User: A leucine at the tip of a helix marks this site on the target, a Thermanaeromonas protein containing a pyruvate/ketoisovalerate oxidoreductase catalytic domain. The binder is a nanobody, numbered sequentially along its chain rather than by an antibody scheme.

Target: MIELRFHGRYGQPVTPWAMAVATKALQQGRYVQVFENFGAFRSGAPMHTTVRISDNFIYTRSSNHTSPDIVVVLDNSLFGVTDVTRGLKPGGIVVAAGLQPEGLQALKDFRFISVPVPPGAGQEERKNALLEALADLGVIKRD

Starting nanobody: EVQLVESGGGLVQAGGSLRLSCVASGITISGRFMAWYRQPPGNERDWVATIRGDYTLYADSVKGRFTVSRDNAKNTLYLQMNSLEPEDTATYYCWDIMNNIWGQGTLVTVSS

Predicted structure:
């Protein structure tokens, strides 16, 4: 089983993007779970959506403290607001677009990957860069 | 200090099988994000397979023919390649995603 956690803000398409990953895995005959976690139901509040993918039936239920293998940060403003690494497994990966927050790479138990984006890139370009990086890692398939 | 050493490449006829090995030192391979890539002659590196814990993912071109596995006691990652085709001819690399370390590669040549 692999667990991905997509971090964004309420009002952003966090769950639709997580669902695109889950739907692809389901179409390949894998078992999936998807759950949302909200801090508050207001625009701009931090939120995350978790995806679990397995070749076997998934018996575990979600909790408020998930344990991801991969964290995908869809909005870089979150690095100043929430601990996106909470519950990240040893050897886990954090992927973000166009930012390298100082100090995260000093943690010996995980890797931070900043994907380059053009100056002034919008959210769609940043999403595409993040999905491409996940495909390059072989975590998800490319279309 | 992290090193990955691939072996098991060679010349094989189409329809044949090979098992590639990637021996790791300076890291413990158990549960780790690891991948196999291949570089066909004159082309870029292509993703083949990824493993993390019990999770595996394969490129469509190799699914059902190739199997990634590991032996934690030998600190070794494997790629079992069955039903080999001439299009599988490439240098095969293992990759430690955590440290961004590649092995030197092992050449596989599949003849008609």
């Amino acid at each position: 089983m692999i667990e991905l956690r997509f971090h964004g803000r309420y009002g952003q398409p966090v769950t639709p993007w997580a669902m695109a990953v889950a739907t692809k895995a389901l179409q390949q005959g894998r078992y999936v779970q998807v759950f949302e976690n909200f801090g508050a139901f207001r625009s701009g509040a931090p939120m995350h959506t978790t995806v679990r993918i397995s070749d076997n039936f998934i018996y575990t239920r979600s909790s408020n403290h998930t344990s991801p293998d991969i964290v995908v940060v869809l909005d870089n403003s979150l690095f100043g607001v929430t601990d996106v690494t909470r519950g990240l497994k040893p050897g886990g990966i954090v992927v973000a677009a166009g930012l390298q927050p100082e100090g995260l790479q000093a943690l010996k138990d995980f890797r931070f990957i900043s994907v380059p984006v053009p100056p002034g890139a919008g959210q769609e370009e940043r999403k595409n860069a993040l999905l491409e990086a996940l495909a390059d890692l072989g975590v998800i398939k490319r279309d | 200090e992290v090193q990955l050493v691939e072996s098991g490449g060679g010349l094989v006829q189409a329809g044949g099988s090979l098992r590639l090995s990637c021996v790791a030192s300076g890291i413990t391979i158990s549960g780790r994000f690891m991948a196999w890539y291949r570089q066909p002659p004159g082309n870029e590196r292509d993703w083949v397979a990824t493993i993390r814990g019990d999770y595996t993912l394969y490129a469509d071109s190799v699914k059902g023919r190739f199997t990634v596995s590991r032996d934690n006691a030998k600190n070794t990652l494997y790629l079992q390649m069955n039903s080999l085709e001439p299009e599988d001819t490439a240098t095969y690399y293992c990759w430690d995603i955590m440290n961004n370390i590649w092995g030197q590669g092992t050449l596989v040549t599949v003849s008609s």

How do they meet?

Reply: Every structure and binding change here is a computational prediction, not an observation. That leucine, target Leu137, lies against the nanobody's Trp95. Nearby, Phe33 in CDR1 covers target Ile2, Ile70 and Ile93. CDR2 reaches target Asp69 and the loop from Gly138 to Lys141, while CDR3 meets target Gly91 and Arg111.

User: Does changing the nanobody's Asp54 to Glu and Asn100 to Gln sacrifice binding strength?

Reply: Yes, predicted strength falls sharply, and no reliable complex emerges. Asp54 in CDR2 only grazes target Met1, and Asn100 in CDR3 rests on target Arg111. Both side chains lengthen, but their effects cannot be separated.

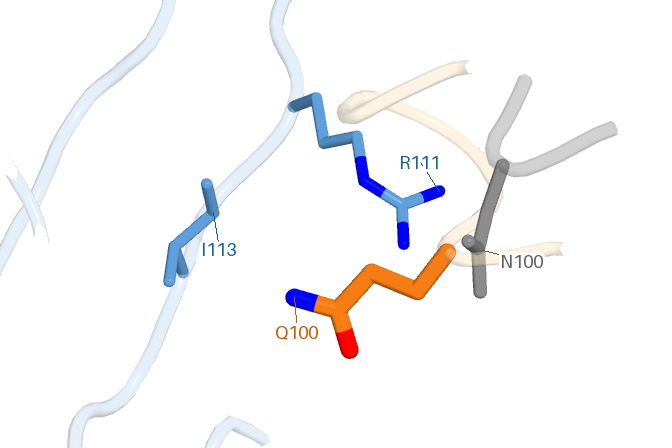
Asn100 to Gln near target Arg111 and Ile113, with the old side chain gray, the new one orange and target residues blue. Dashes in these pictures mark polar contacts in a single prediction; the discussion ignores those that don't recur across predictions.

User: Predict the consequence of Tyr58 to His, Ile97 to Gln and Asn100 to Gly for target engagement.

Reply: Probably much weaker engagement, with no dependable pose. Tyr58 in CDR2 and Ile97 in CDR3 hydrogen-bond through their backbones to target Lys141 and Arg111, respectively. New side chains could keep those bonds, so the cost may lie in making position 97 polar or removing Asn100's side chain.

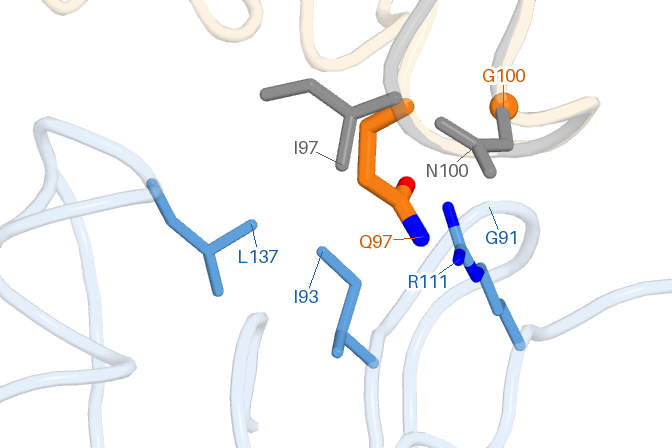
Ile97 to Gln and Asn100 to Gly, overlaid on the earlier pose near target Ile93, Arg111 and Leu137.

User: Is the Ile97 to Val variant predicted to bind more strongly?

Reply: Yes, it appears to, and this candidate becomes the current lead. Valine keeps the backbone bond to target Arg111 and adds packing on target Ile93. Phe33 now reaches target Leu137, though a few contacts elsewhere lapse. The smaller hydrophobic side chain may let the surfaces settle together.

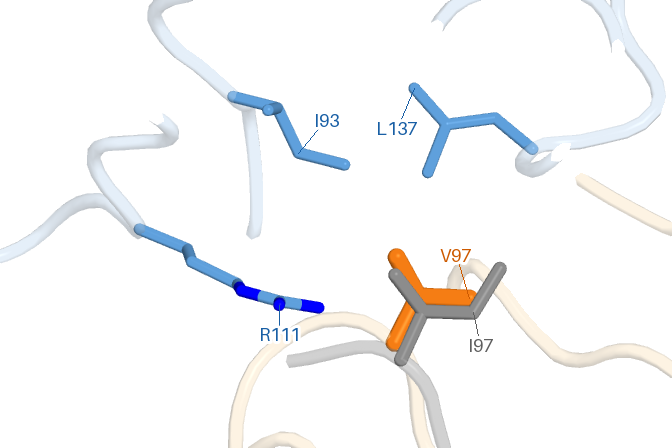
Ile97 to Val beside target Ile93, Arg111 and Leu137.

User: Do Phe33 to Trp and Arg52 to Tyr cost binding strength?

Reply: Yes, the predicted loss is large, and the placement becomes uncertain. Phe33 occupies the hydrophobic patch. Arg52 in CDR2 forms a salt bridge with target Asp69 and a hydrogen bond to the backbone of target Pro90. Tyrosine cannot supply that charge, though the larger ring at 33 might also contribute.

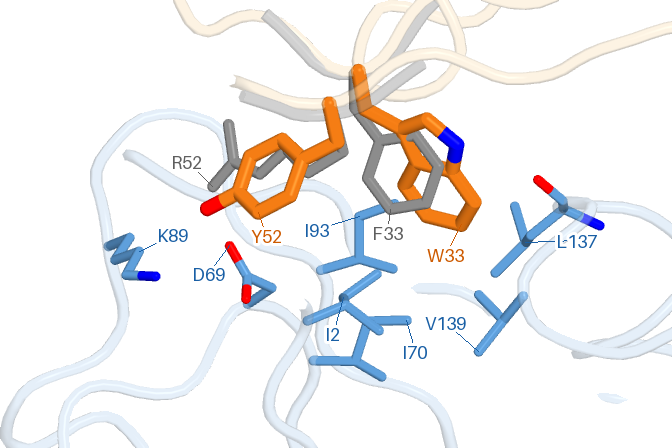
Phe33 to Trp and Arg52 to Tyr on the earlier pose, near target Ile2, Asp69, Ile70 and Leu137.

User: What should Arg52 to Gln, Leu57 to Asn and Met98 to Lys do to engagement?

Reply: Probably weaken it greatly; no convincing complex forms. Glutamine forfeits the salt bridge to target Asp69. Leu57 in CDR2 lies along target Gly138 to Lys141, and Met98 in CDR3 against target Gly91. Both turn polar, so there are several possible causes.

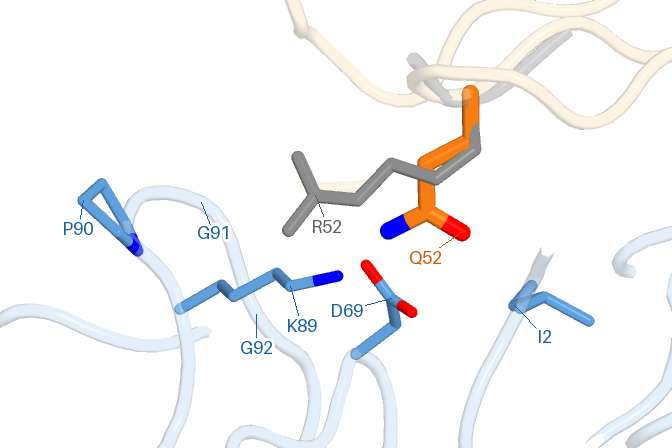
Arg52 to Gln, superimposed on the earlier pose near target Asp69 and Pro90.

User: Is a candidate with Tyr55 to Phe, Leu57 to Tyr and Tyr58 to Trp predicted to bind more strongly?

Reply: No, it appears far weaker and has no settled pose. Tyr55 in CDR2 covers target Met1, Ile2 and Ile53 and hydrogen-bonds to target Arg30 and the Val139 backbone. Phenylalanine lacks its hydroxyl, while the bulkier residues at 57 and 58 may crowd the loop around target Lys141.

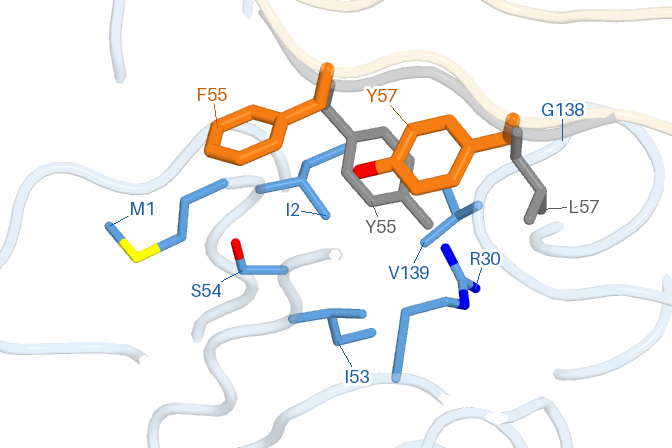
Leu57 to Tyr and Tyr55 to Phe on the earlier pose, near target Ile2, Arg30 and Val139.

User: Do Arg52 to Asn and Leu57 to Gly give up binding strength?

Reply: Yes, a great deal in the prediction, which finds no trustworthy arrangement. Asparagine is too short and neutral to mimic arginine at target Asp69, and glycine leaves no side chain against the target's Gly138 loop. Either could matter.

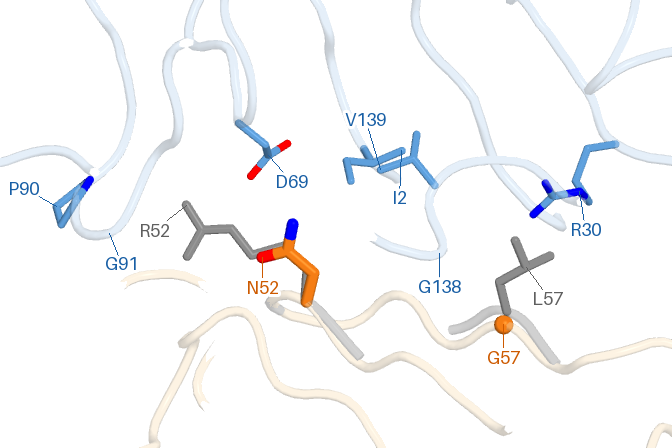
Arg52 to Asn and Leu57 to Gly, placed on the earlier pose near target Asp69, Gly138 and Val139.

User: Predict the consequence of Phe33 to Leu, Arg52 to Asp and Tyr58 to Ile.

Reply: Probably far weaker engagement, without a reliable pose. Aspartate would put a negative charge beside target Asp69, and leucine offers the hydrophobic patch less surface. Tyr58 only brushes target Lys141, making it a less obvious suspect.

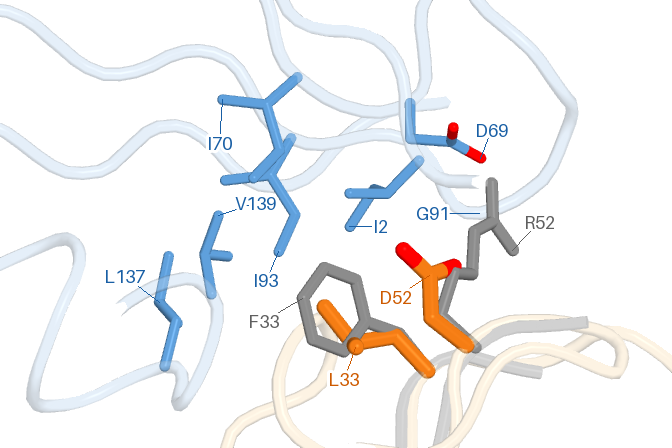
Arg52 to Asp and Phe33 to Leu on the earlier pose, near target Asp69, Ile70 and Leu137.

User: Are Phe33 to Trp and Tyr58 to Ile together predicted to strengthen binding?

Reply: Yes, binding appears stronger, making this the current lead. Trp33 keeps the contacts with target Ile2, Ile70, Ile93 and Leu137, adds Asp69 and Val139, and hydrogen-bonds to the Leu137 backbone, which phenylalanine's ring cannot do. Ile58's backbone bonds to target Lys141. The credit cannot be divided, but both changes appeared in poorer candidates that also replaced Arg52, suggesting that the arginine matters.

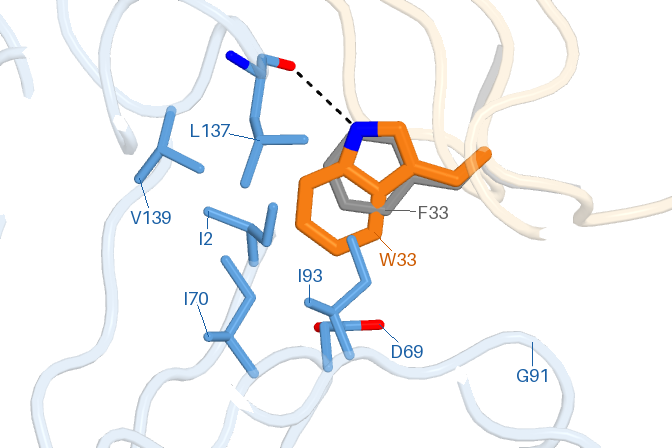
Phe33 to Trp among target Ile2, Ile70, Ile93, Leu137 and Val139.

User: Does Tyr55 to Gln sacrifice binding strength?

Reply: Yes, predicted strength drops steeply, leaving no credible pose. Tyrosine packs against target Met1 and Ile2 and hydrogen-bonds to target Arg30 and the backbones of Gly138 and Val139. Glutamine can also form hydrogen bonds, so the missing ring's size and reach are the likely problem.

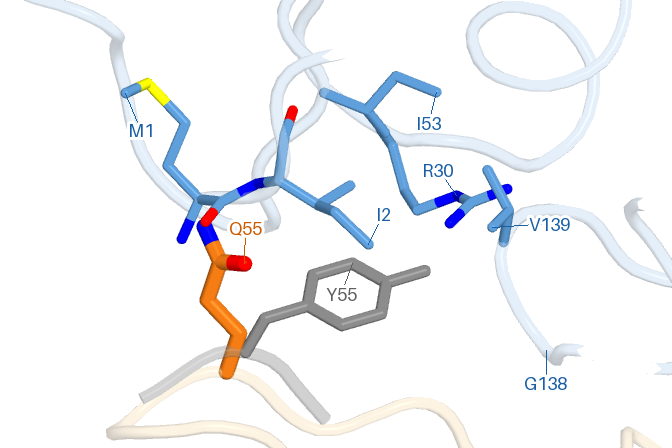
Tyr55 to Gln, overlaid on the earlier pose near target Met1, Ile2, Arg30 and Val139.

User: What follows for engagement from Arg32 to His, Leu57 to Asn and Asn100 to Asp?

Reply: Probably little change, so the current lead stays. Position 32 in CDR1 makes no lasting contact either way. Asn57 trades packing along the target loop for hydrogen bonds to target Arg30 and the Gly138 backbone. Asp100 adds a salt bridge to target Arg111, while Tyr55 loses its hold on target Met1 and Arg30. Gains and losses may cancel.

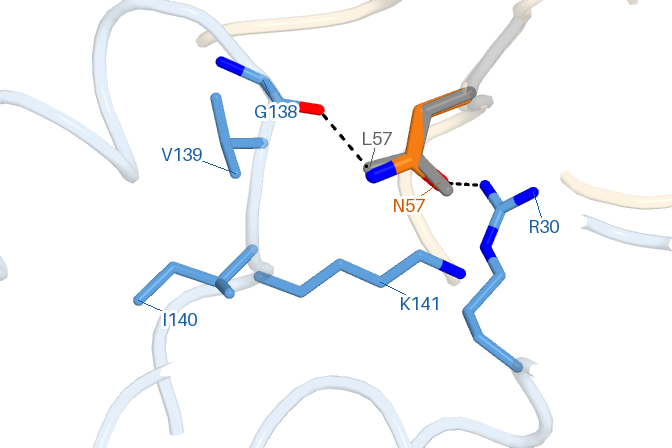
Leu57 to Asn near target Arg30, Gly138 and Lys141.

User: Is the variant with Thr56 to His, Trp95 to Tyr and Met98 to Lys predicted to bind more strongly?

Reply: No, it appears much weaker, with its position unresolved. Thr56 in CDR2 hardly meets target Asp55. Tyrosine at 95 in CDR3 offers target Leu137 a smaller ring, and lysine brings positive charge near target Arg111, where Met98 packs on Gly91, Asp109 and Phe110. No single cause is isolated.

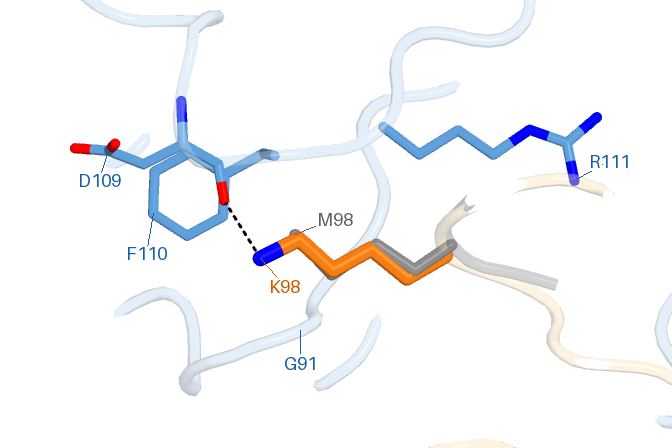
Met98 to Lys near target Gly91, Asp109, Phe110 and Arg111.

User: Does Asn100 to Ile cost binding strength?

Reply: Yes, heavily in the prediction, and no stable placement is found. Asparagine rests against target Arg111. A branched hydrophobic side chain plausibly suits that charged neighbor less well than a short polar one.

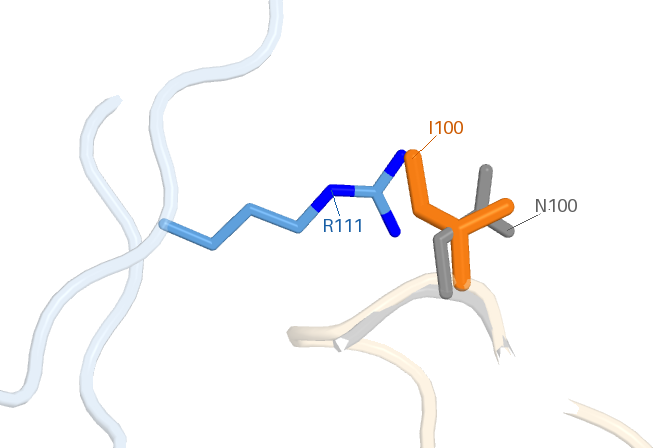
Asn100 to Ile on the earlier pose beside target Arg111.

User: Predict the consequence of Thr56 to Arg, Leu57 to Asp and Met98 to Phe.

Reply: Probably much weaker engagement, with no convincing pose. Arginine adds bulk where threonine skims target Asp55, aspartate puts charge where leucine packs on target Gly138 and Ile140, and a rigid ring replaces flexible methionine against target Gly91. Any of these could be responsible.

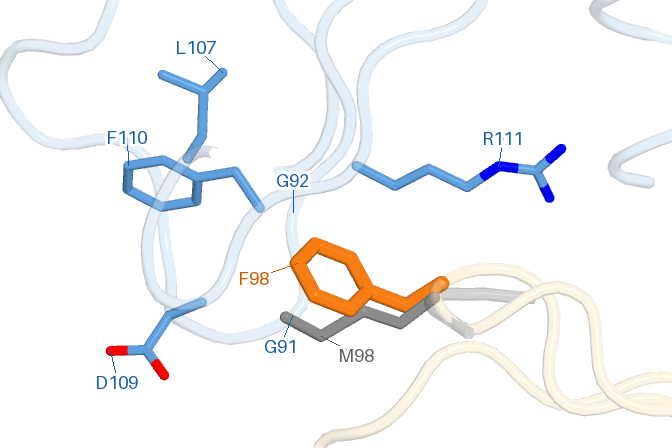
Met98 to Phe, superimposed on the earlier pose near target Gly91, Phe110 and Arg111.

User: Is the Asp54 to Gly variant predicted to bind more strongly?

Reply: No, it appears far weaker and lacks a dependable pose. Asp54 has no persistent target contact in the current lead, so contacts do not explain this. It may help hold the shape of CDR2.

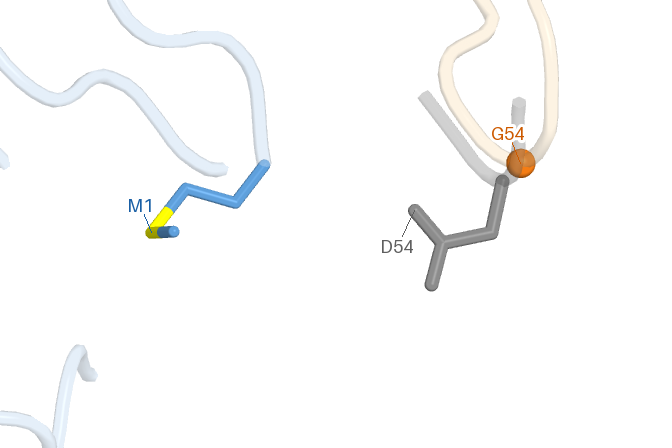
Asp54 to Gly near target Met1.

User: Does Met98 to Thr sacrifice binding strength?

Reply: Yes, the predicted sacrifice is large, although the complex still forms. Threonine stays against target Gly91 and gains a hydrogen bond to its backbone, but no longer reaches target Asp109 or Phe110. Val97 also loses target Ile93, and Thr50 in CDR2 stops packing on target Leu137. The new bond apparently cannot repay the lost packing.

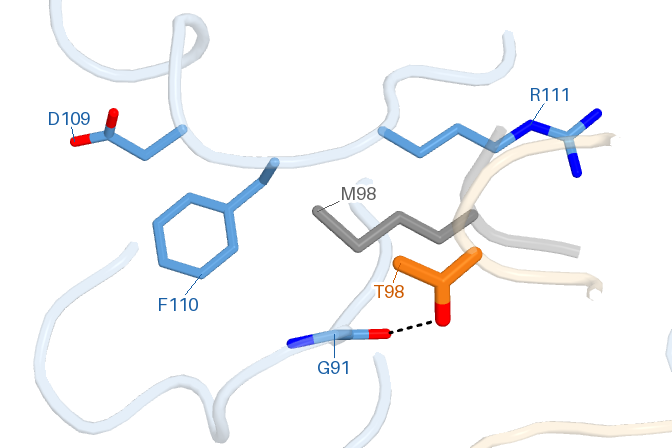
Met98 to Thr beside target Gly91, Asp109 and Phe110.

User: What should Gly53 to Asn, Tyr55 to Trp and Asn100 to Asp do to engagement?

Reply: Probably strengthen it, and this candidate becomes the current lead. Asn53 in CDR2 lightly touches target Asp69 and Lys89, where glycine had no steady contact. Trp55 adds target Ile53 to its packing and keeps the Gly138 backbone bond, while giving up those to Arg30 and Val139. Asp100 forms a salt bridge with target Arg111. The broader ring and charge pairing are plausible contributors, but neither is tested alone.

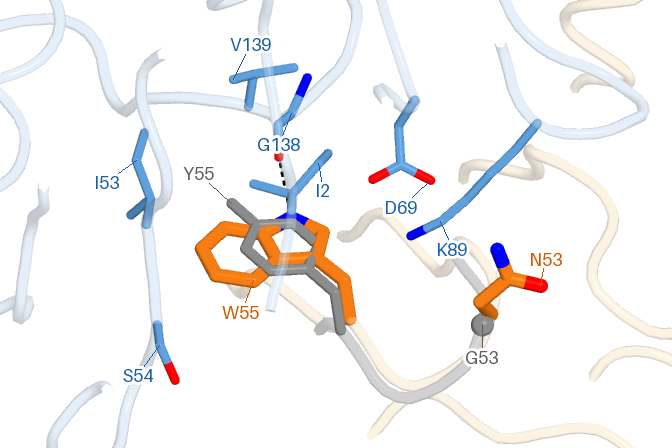
Tyr55 to Trp and Gly53 to Asn near target Ile2, Ile53, Asp69 and Lys89.

User: Is a candidate with Trp55 to Tyr, Leu57 to Ile and Asp100 to Asn predicted to bind more strongly?

Reply: No, it appears far weaker, with no reliable complex. It shrinks the ring over target Ile53 and removes the salt bridge to target Arg111. Yet Tyr55 and Asn100 served earlier leads, so isoleucine's different branching against the target loop, or the combination with Asn53, may also matter.

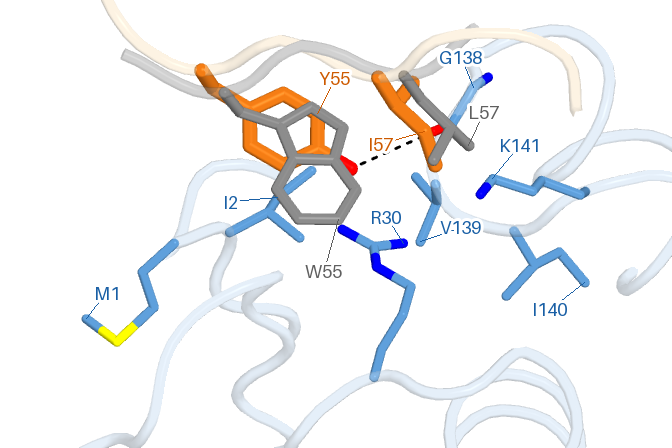
Trp55 to Tyr and Leu57 to Ile near target Ile2, Gly138 and Lys141.

User: Which design comes out best?

Reply: The one carrying Phe33 to Trp, Gly53 to Asn, Tyr55 to Trp, Tyr58 to Ile, Ile97 to Val and Asn100 to Asp. It is predicted to bind far better than the start, with a confidently modelled interface.

Final nanobody: EVQLVESGGGLVQAGGSLRLSCVASGITISGRWMAWYRQPPGNERDWVATIRNDWTLIADSVKGRFTVSRDNAKNTLYLQMNSLEPEDTATYYCWDVMNDIWGQGTLVTVSS

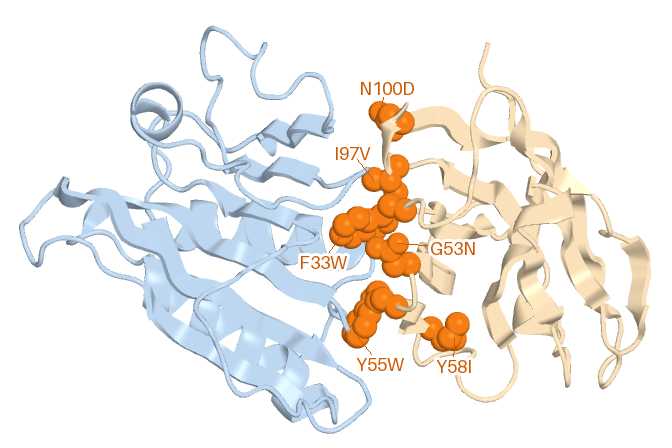
The whole final complex, with the target pale blue, the nanobody pale orange and side chains that differ from the start as orange spheres.

User: What does this target want from a binder?

Reply: The predictions favor large aromatic side chains that can also donate a hydrogen bond: Trp33 over the target's Ile2, Ile70, Ile93 and Leu137 patch, and Trp55 over target Met1, Ile2 and Ile53. The nanobody's Trp95 and compact Val97 add packing on target Leu137, and Met98 supplies a long, flexible side chain against target Gly91 and Phe110. Leu57 lines the target's Gly138 loop, though asparagine is tolerated in one combination.

Around that core, they favor complementary charges: Arg52 for target Asp69, Asp100 for target Arg111, and framework Asp60 for target Lys141. The nanobody's Tyr37 and Thr50 add hydrogen bonds to the backbone of the target's helix tip.

The clearest things to avoid, each predicted to be costly on its own, are glutamine at 55, threonine at 98, isoleucine at 100 and glycine at 54. Every candidate replacing Arg52 also fares much worse, though always alongside other changes, so the predictions favor keeping it.